The target is a bacterial protein containing a DUF4070 domain, and the sequence used here may be just one domain of it.

Target sequence: MQSRRLRWFTECDLRVYEDAELLDLMHASGCAEVLIGFESPVETGLPGLEMKNDWKHRRWCEYRDAIHRIQSRGIRVNGCFILGLDGHTPEVFDAVYEFACESELYDVQITIQTPFPGTPLYSRLKTAGRLLHDGEWNRCTLFDINYLPEPMSVEELRTGFYHLARRLYGDQISHWRRDNFNRKYLKPALHPERTSI

The site spans a group of strands, bearing the target's Phe9, Glu11, Leu35 and Gln109, a loop around Phe143, and a helical stretch that includes Tyr162, Arg166 and Tyr169. The binder is an 89-residue helical minibinder that faces this surface with its first, third and fourth helices.

Starting binder: MNYEKQLEQAIERLLKYFSEFDDFDDPPALKEAEKLFKRIVKALEGGDFDPEEIFEEVRDFMEEGDFPGFLAHLFKIFVWQMILFFRNQ

Nothing here is measured: the structures are computed, and each change is judged by how a structure predictor rates the interface. Every mutant is made from and compared with the working design, the best so far. Replaced residues belong to the binder, and the partners named for them belong to the target.

## Mutant 1: R13H + L84W

Arg13, in the first helix, lies against the target's Asn138 and Arg139 and forms a salt bridge with Asp144. Leu84, in the fourth, grazes Glu11. The pair is predicted to diminish binding, and no reliable pose emerges. Histidine is shorter and mostly uncharged, while tryptophan may be too bulky, so either could be responsible.

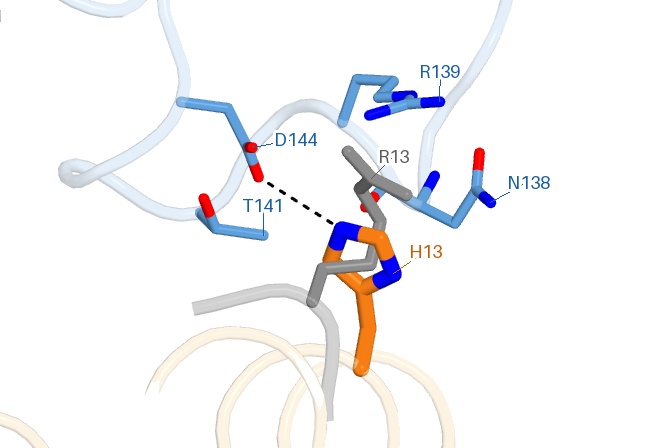
R13H beside the target's Asn138, Arg139 and Asp144, with the old side chain gray, the new one orange and target residues blue. The close-ups each come from a single predicted structure, whose polar contacts are dashed; the text goes by what most predictions agree on, which may be fewer bonds.

## Mutant 2: D66N + F78L

Asp66 sits in a loop with no consistent target partner, and Phe78, in the fourth helix, brushes Thr141. Together the replacements are predicted to boost binding, making this the working design. Neither new residue holds a steady contact, although the binder's Trp80 trades Thr10 for Gln109. The fourth helix may settle differently, but the contacts leave the gain largely unexplained.

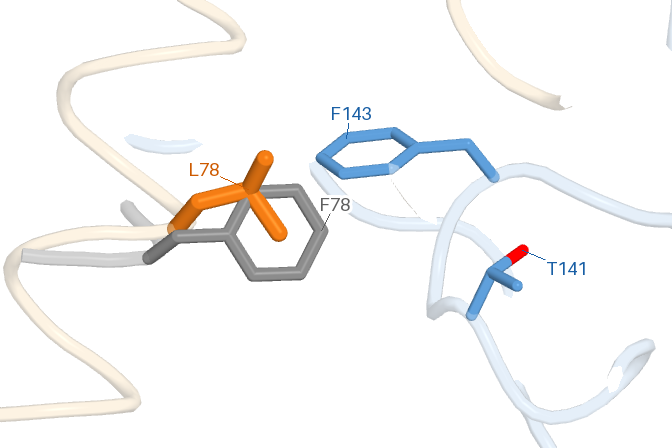
F78L near the target's Thr141 and Phe143.

## Mutant 3: L14K + G69V + L84Q

Leu14 rests against the target's Phe143, Gly69 skims Tyr169 and Asp171 from the fourth helix, and Leu84 meets Glu11. This mutant is predicted to diminish binding sharply and cannot be placed with confidence. A charge beside the Phe143 ring is a plausible cost, though the three effects cannot be separated.

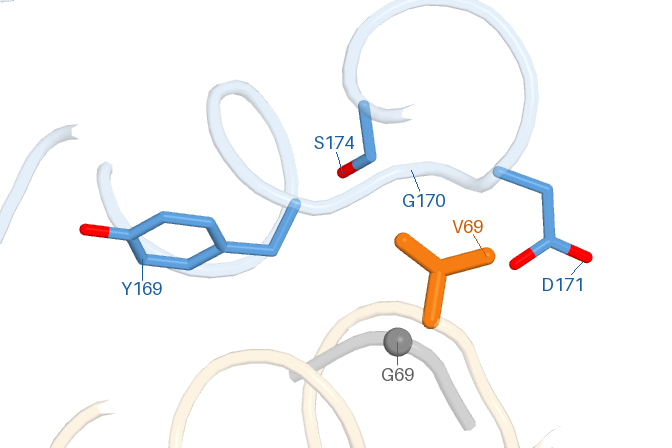
G69V superposed on the earlier pose, near the target's Tyr169, Asp171 and Ser174.

## Mutant 4: R13K + I77L

Arg13 pairs with Asp144 while lying against the like-charged Arg139, and Ile77, in the fourth helix, contacts Gln109 and Phe143. Both replacements are conservative, and they are predicted to diminish binding. The pose becomes uncertain. Since charge and hydrophobicity are preserved, shape may be the issue, perhaps the loss of isoleucine's branching close to the backbone.

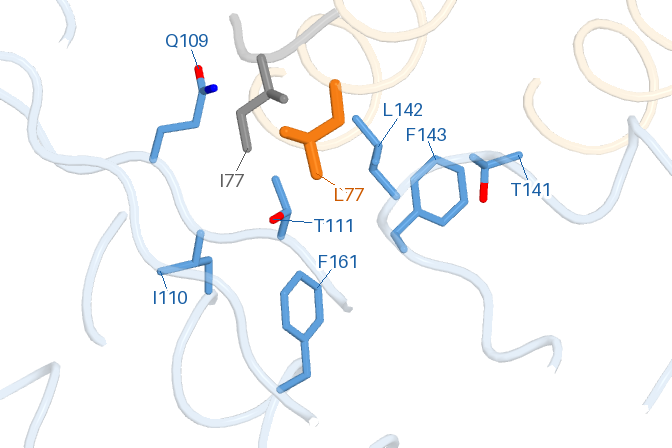
I77L among the target's Gln109, Thr111, Leu142 and Phe143.

## Mutant 5: F49S + E53R + H73W

Phe49, in a loop, and Glu53, in the third helix, make glancing contact with Leu6 and Arg4 respectively. His73, in the fourth helix, touches Gln109 and Tyr169 and hydrogen-bonds to the latter. The combination is predicted to diminish binding greatly, leaving no dependable pose. Tryptophan may overfill the histidine's space, and Arg53 also brings positive charge toward a target arginine.

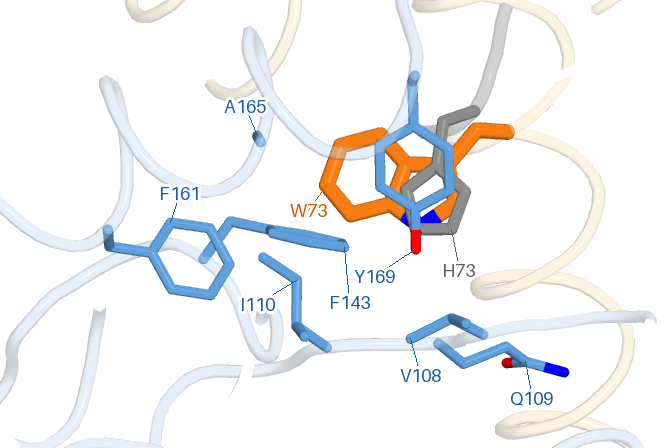
H73W near the target's Gln109, Phe143 and Tyr169.

## Mutant 6: A10K + F21L

Both positions are in the first helix, where Ala10 just reaches Thr141 and Phe21 leans on Arg158 and Tyr162. The mutant is predicted to boost binding and becomes the working design. Leu21 keeps only Tyr162, and Lys10 finds no steady partner. An aromatic ring seems unnecessary at 21, but these contacts do not account for the improvement.

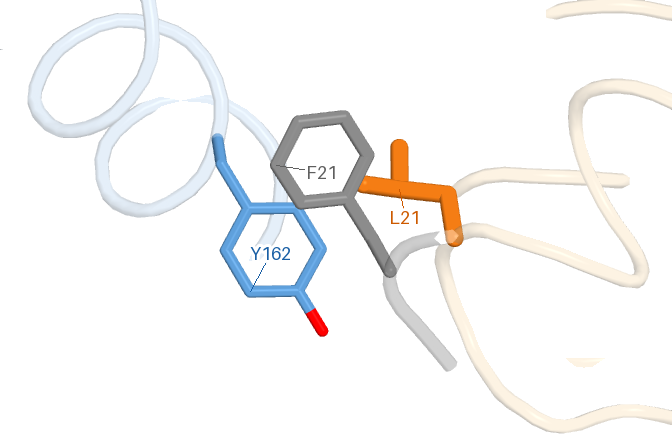
F21L beside the target's Tyr162, with the two binders superposed.

## Mutant 7: E52D + I77M

Glu52, in the third helix, touches Arg7 and forms a salt bridge with the target's Arg76, while Ile77 meets Gln109 and Phe143. Changing both is predicted to diminish binding. In a shifted pose, Met77 adds Thr111 and Leu142, and Asp52 exchanges its partners for Trp8 and a hydrogen bond to the Phe9 backbone. The binder's Pro51 loses Trp8 and Phe9. The new contacts apparently fail to repay the lost packing and salt bridge.

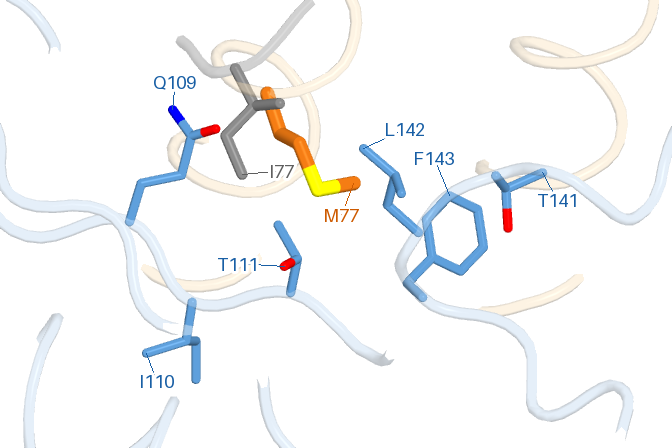
I77M among the target's Gln109, Thr111, Leu142 and Phe143.

## Mutant 8: L14K + W80L

Leu14 covers Phe143, and Trp80, in the fourth helix, spreads across Phe9, Glu33, Leu35 and Gln109. These replacements are predicted to diminish binding severely, and no trustworthy pose remains. Leucine probably cannot span the strands as the indole ring does, though lysine at 14 may cost as much.

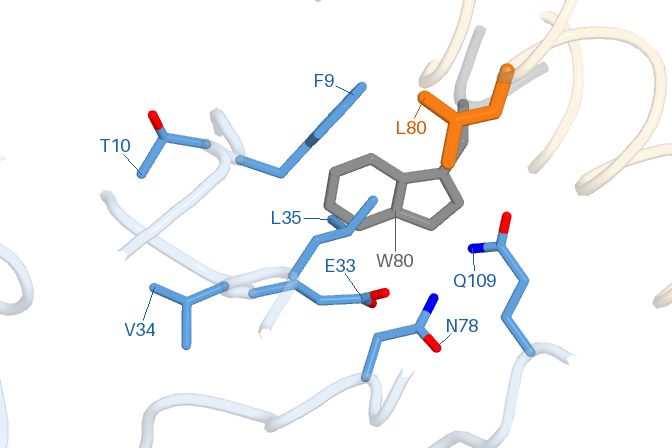
W80L over the target's Phe9, Glu33, Leu35 and Gln109.

## Mutant 9: R13A + L21M + R87T

Arg13 bridges to Asp144 near Arg139, Leu21 touches Tyr162, and Arg87, late in the fourth helix, hydrogen-bonds to Thr10. Predicted binding is essentially unchanged, so the working design stays. Met21 retains Tyr162, whereas Ala13 and Thr87 only graze Thr141 and Phe9 respectively. Neither arginine looks essential. At 13, relief from repulsion by Arg139 may offset the missing salt bridge.

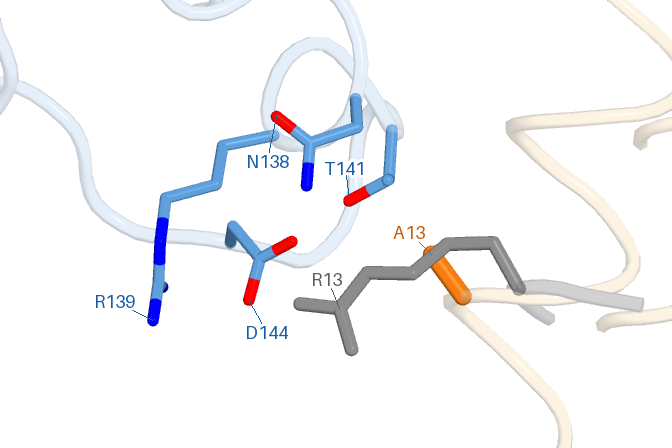
R13A near the target's Arg139, Thr141 and Asp144.

## Mutant 10: P51K + H73K

Pro51, in the third helix, nestles against Arg7, Trp8 and Phe9, and His73 lies against Tyr169. The two lysines are predicted to diminish binding steeply, with the binder's placement left unresolved. A flexible, charged chain may be a poor substitute for a ring beside Tyr169, but neither replacement is tested alone.

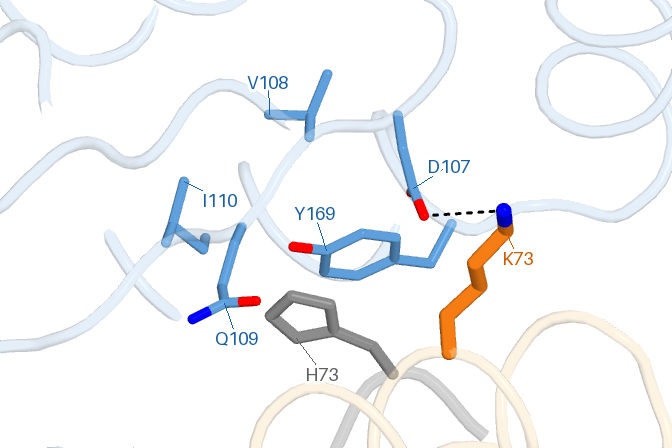
H73K near the target's Asp107, Gln109 and Tyr169.

## Mutant 11: Y17F + P51L

Tyr17, in the first helix, lightly touches Phe143, and Pro51 contacts the stretch from Arg7 to Phe9. This pair is predicted to diminish binding by a wide margin. Phe17 now meets Tyr162, Leu51 keeps only Phe9, and the binder's Lys10 gains a hydrogen bond to the Cys140 backbone. Leucine may give up proline's fit without adding a polar bond, or the tyrosine hydroxyl may matter in a way the contacts miss.

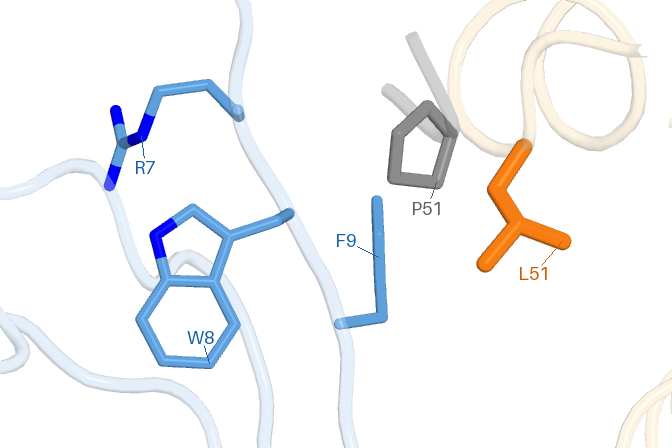
P51L beside the target's Arg7, Trp8 and Phe9.

## Mutant 12: L21N + F49Y

Leu21 sits against Tyr162, while Phe49 skirts Leu6 and Arg7. The replacements are predicted to leave binding about level and are not kept. Asn21 loses Tyr162 and just reaches Arg158, and Tyr49 remains at the fringe of Leu6. Hydrophobic contact from position 21 therefore seems to contribute little.

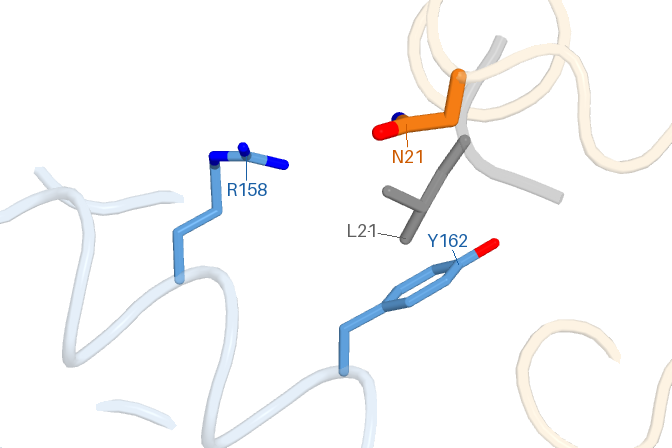
L21N near the target's Arg158 and Tyr162.

## Mutant 13: L21M + F55L + G69V

Leu21 contacts Tyr162, Phe55 meets Phe9 from the third helix, and Gly69 hardly reaches Tyr169. The trio is predicted to boost binding and takes over as the working design. Met21 and Leu55 keep their partners, and Val69 now fits against Arg166 and Tyr169. The binder's His73 gains Ile110 and Trp80 gains Asn78, while Ile77 loses Phe143. Valine plausibly fills a gap left by glycine, although it is not isolated. Its presence here points to the other replacements as the trouble in mutant 3.

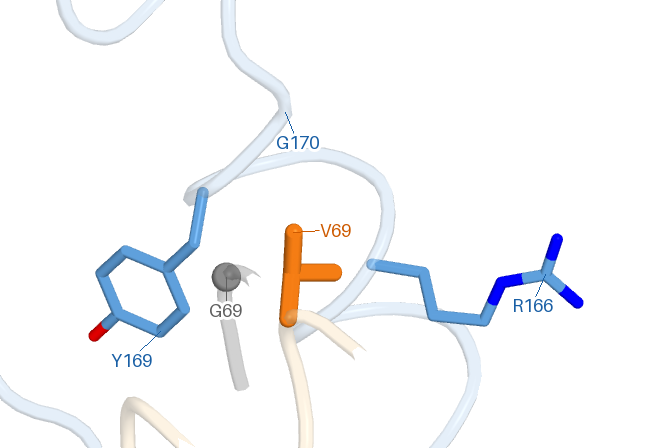
G69V beside the target's Arg166, Tyr169 and Gly170.

## Mutant 14: L7M + P51K

Leu7, in the first helix, has no regular target partner, and Pro51 lies along Arg7, Trp8 and Phe9. Replacing them is predicted to boost binding, and both changes enter the working design. Met7 still has no steady contact, but Lys51 hydrogen-bonds to the Phe9 backbone and the pose shifts. The binder's Lys10, Leu14 and Phe18 gain Asn138, Thr141 and Phe143 respectively, while its Tyr17 leaves Phe143 and its Asp23 loses a hydrogen bond to Tyr162. The new backbone bond and reseated first helix may explain the gain, which also casts suspicion on H73K in mutant 10.

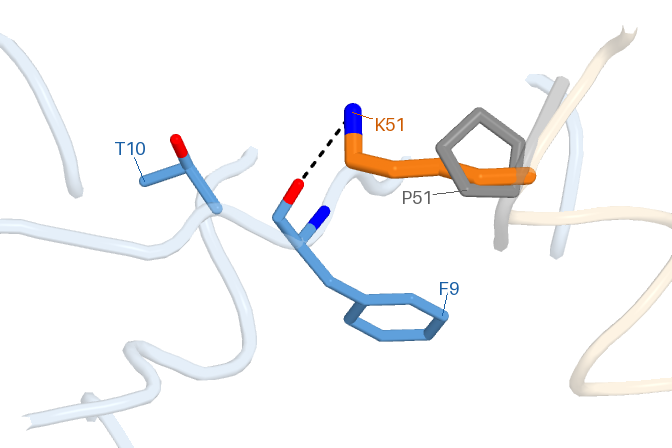
P51K beside the target's Phe9 and Thr10, with the two binders superposed.

## Mutant 15: R13L + E56D + L84F

Arg13 now bonds to the Asn138 backbone as well as Asp144. Glu56, in the third helix, has no lasting contact, and Leu84 adjoins Glu11. The set is predicted to diminish binding heavily and yields no convincing pose. Alanine was tolerated at 13 in an earlier pose, which makes the bulky ring beside Glu11 a suspect, though Arg13 may now matter more.

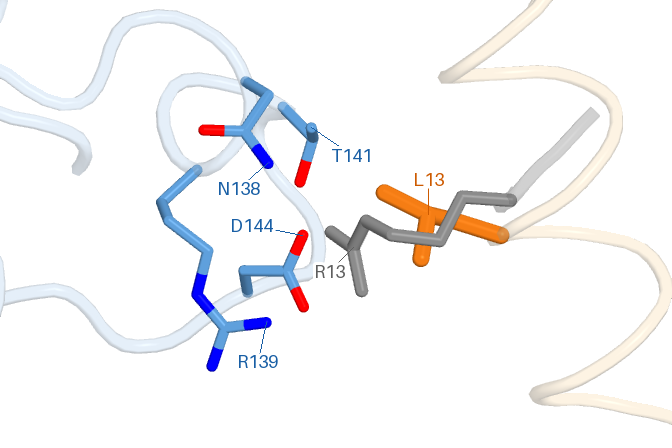
R13L near the target's Asn138, Arg139 and Asp144.

## Mutant 16: E52Q + L84Q

Glu52 now lies against Trp8 and Phe9 and hydrogen-bonds to the Phe9 backbone, while Leu84 touches Glu11. Introducing the two glutamines is predicted to diminish binding drastically, and the pose is no longer well defined. An amide is a weaker hydrogen-bond acceptor than a carboxylate, which could hurt at 52. Losing leucine's hydrophobic fit at 84 is equally plausible.

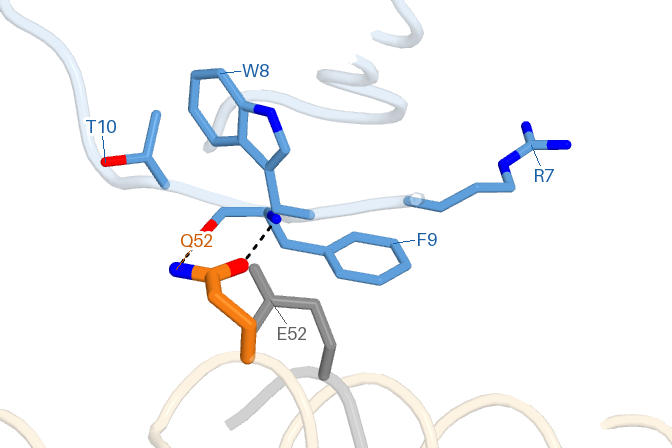
E52Q beside the target's Arg7, Trp8 and Phe9.

## Mutant 17: K51Y + W80L

Lys51 bonds to the Phe9 backbone, and Trp80 covers Phe9, Leu35 and Gln109. This mutant is predicted to diminish binding substantially. The pose shifts, with Tyr51 lying along Arg7, Trp8 and Phe9 and Leu80 retaining only Phe9. The backbone hydrogen bonds from positions 51 and 52 disappear, and the binder's Arg59 approaches the like-charged Arg178. The grip on the strands probably suffers from both the lost bonds and the smaller side chain at 80.

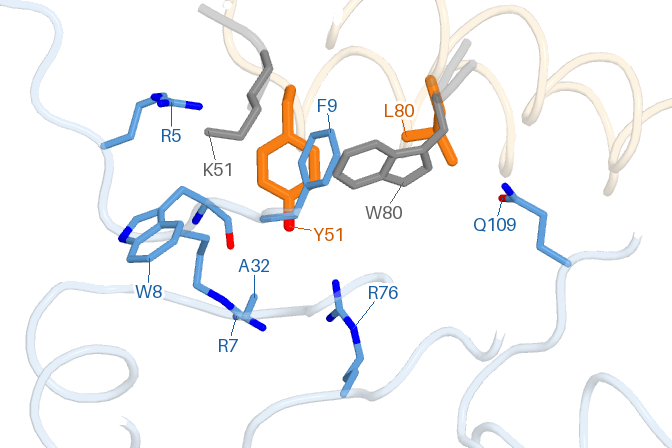
W80L and K51Y near the target's Arg7, Trp8, Phe9 and Gln109.

## Mutant 18: L74I + L84A

In the fourth helix, Leu74 sits at the margins of Phe143 and Tyr169, and Leu84 meets Glu11. These changes are predicted to diminish binding strongly, and no credible pose is found. Isoleucine may disturb the helix's packing, and alanine may leave a gap. Every mutant altering Leu84 has fared worse, suggesting a need for its size and shape, although each carried other replacements.

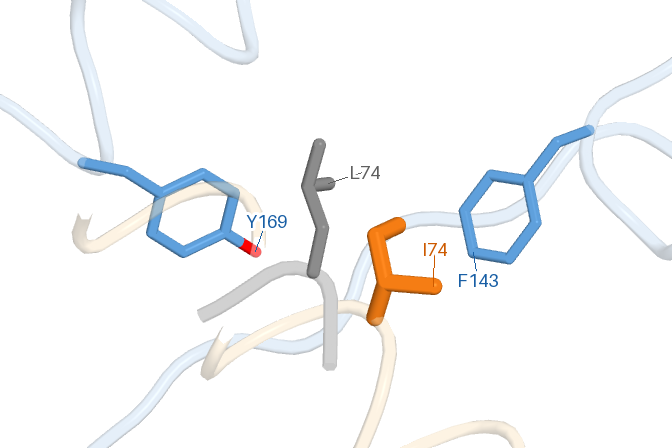
L74I near the target's Phe143 and Tyr169.

## The final design

The best design is mutant 14, which differs from the start by L7M + A10K + F21M + P51K + F55L + D66N + G69V + F78L. It is predicted to bind far better than the starting binder, and its interface is modelled with confidence.

Final binder: MNYEKQMEQKIERLLKYFSEMDDFDDPPALKEAEKLFKRIVKALEGGDFDKEEILEEVRDFMEEGNFPVFLAHLFKILVWQMILFFRNQ

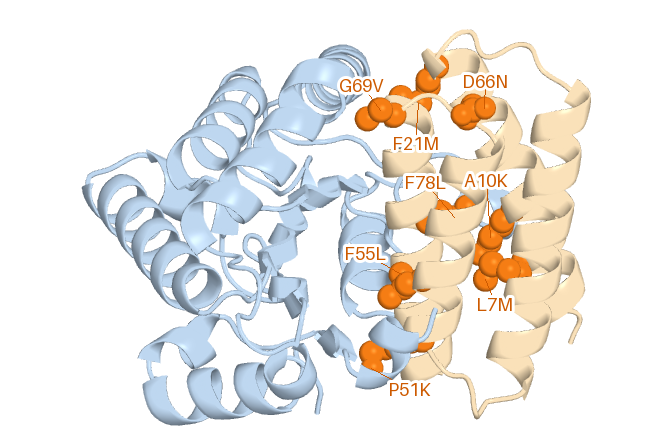
The whole final complex, with the target pale blue, the binder pale orange and side chains that differ from the start as orange spheres.

## What this target wants

The predictions favor a fourth helix that runs across the site with closely fitted side chains. The binder needs a broad aromatic at 80 over the target's Phe9, Leu35 and Gln109, isoleucine at 77 against Gln109, Phe143 and Tyr169, a compact polar ring at 73 beside Tyr169, and leucine at 84 beside Glu11. A small hydrophobic residue suits 69, which ends up against Asp171. The final model also has Phe70 against the target's helix and salt bridges from Lys76 to Asp107 and Asp22 to Arg166, though none of these binder positions was varied.

On either side, the predictions favor hydrophobic cover for the target's Phe143, supplied by Leu14 and Phe18, and hydrogen bonds to its Phe9 backbone, supplied by Lys51 and Glu52, with Leu55 against the ring. Position 21 looks permissive, and the arginines at 13 and 87 were dispensable in an earlier pose.

They disfavor charge at 14, a smaller residue at 80, tryptophan or lysine at 73, leucine or tyrosine at 51, and even conservative changes at 52, 77 and 84. Because replacements always came in groups, these cautions about single positions remain inferences.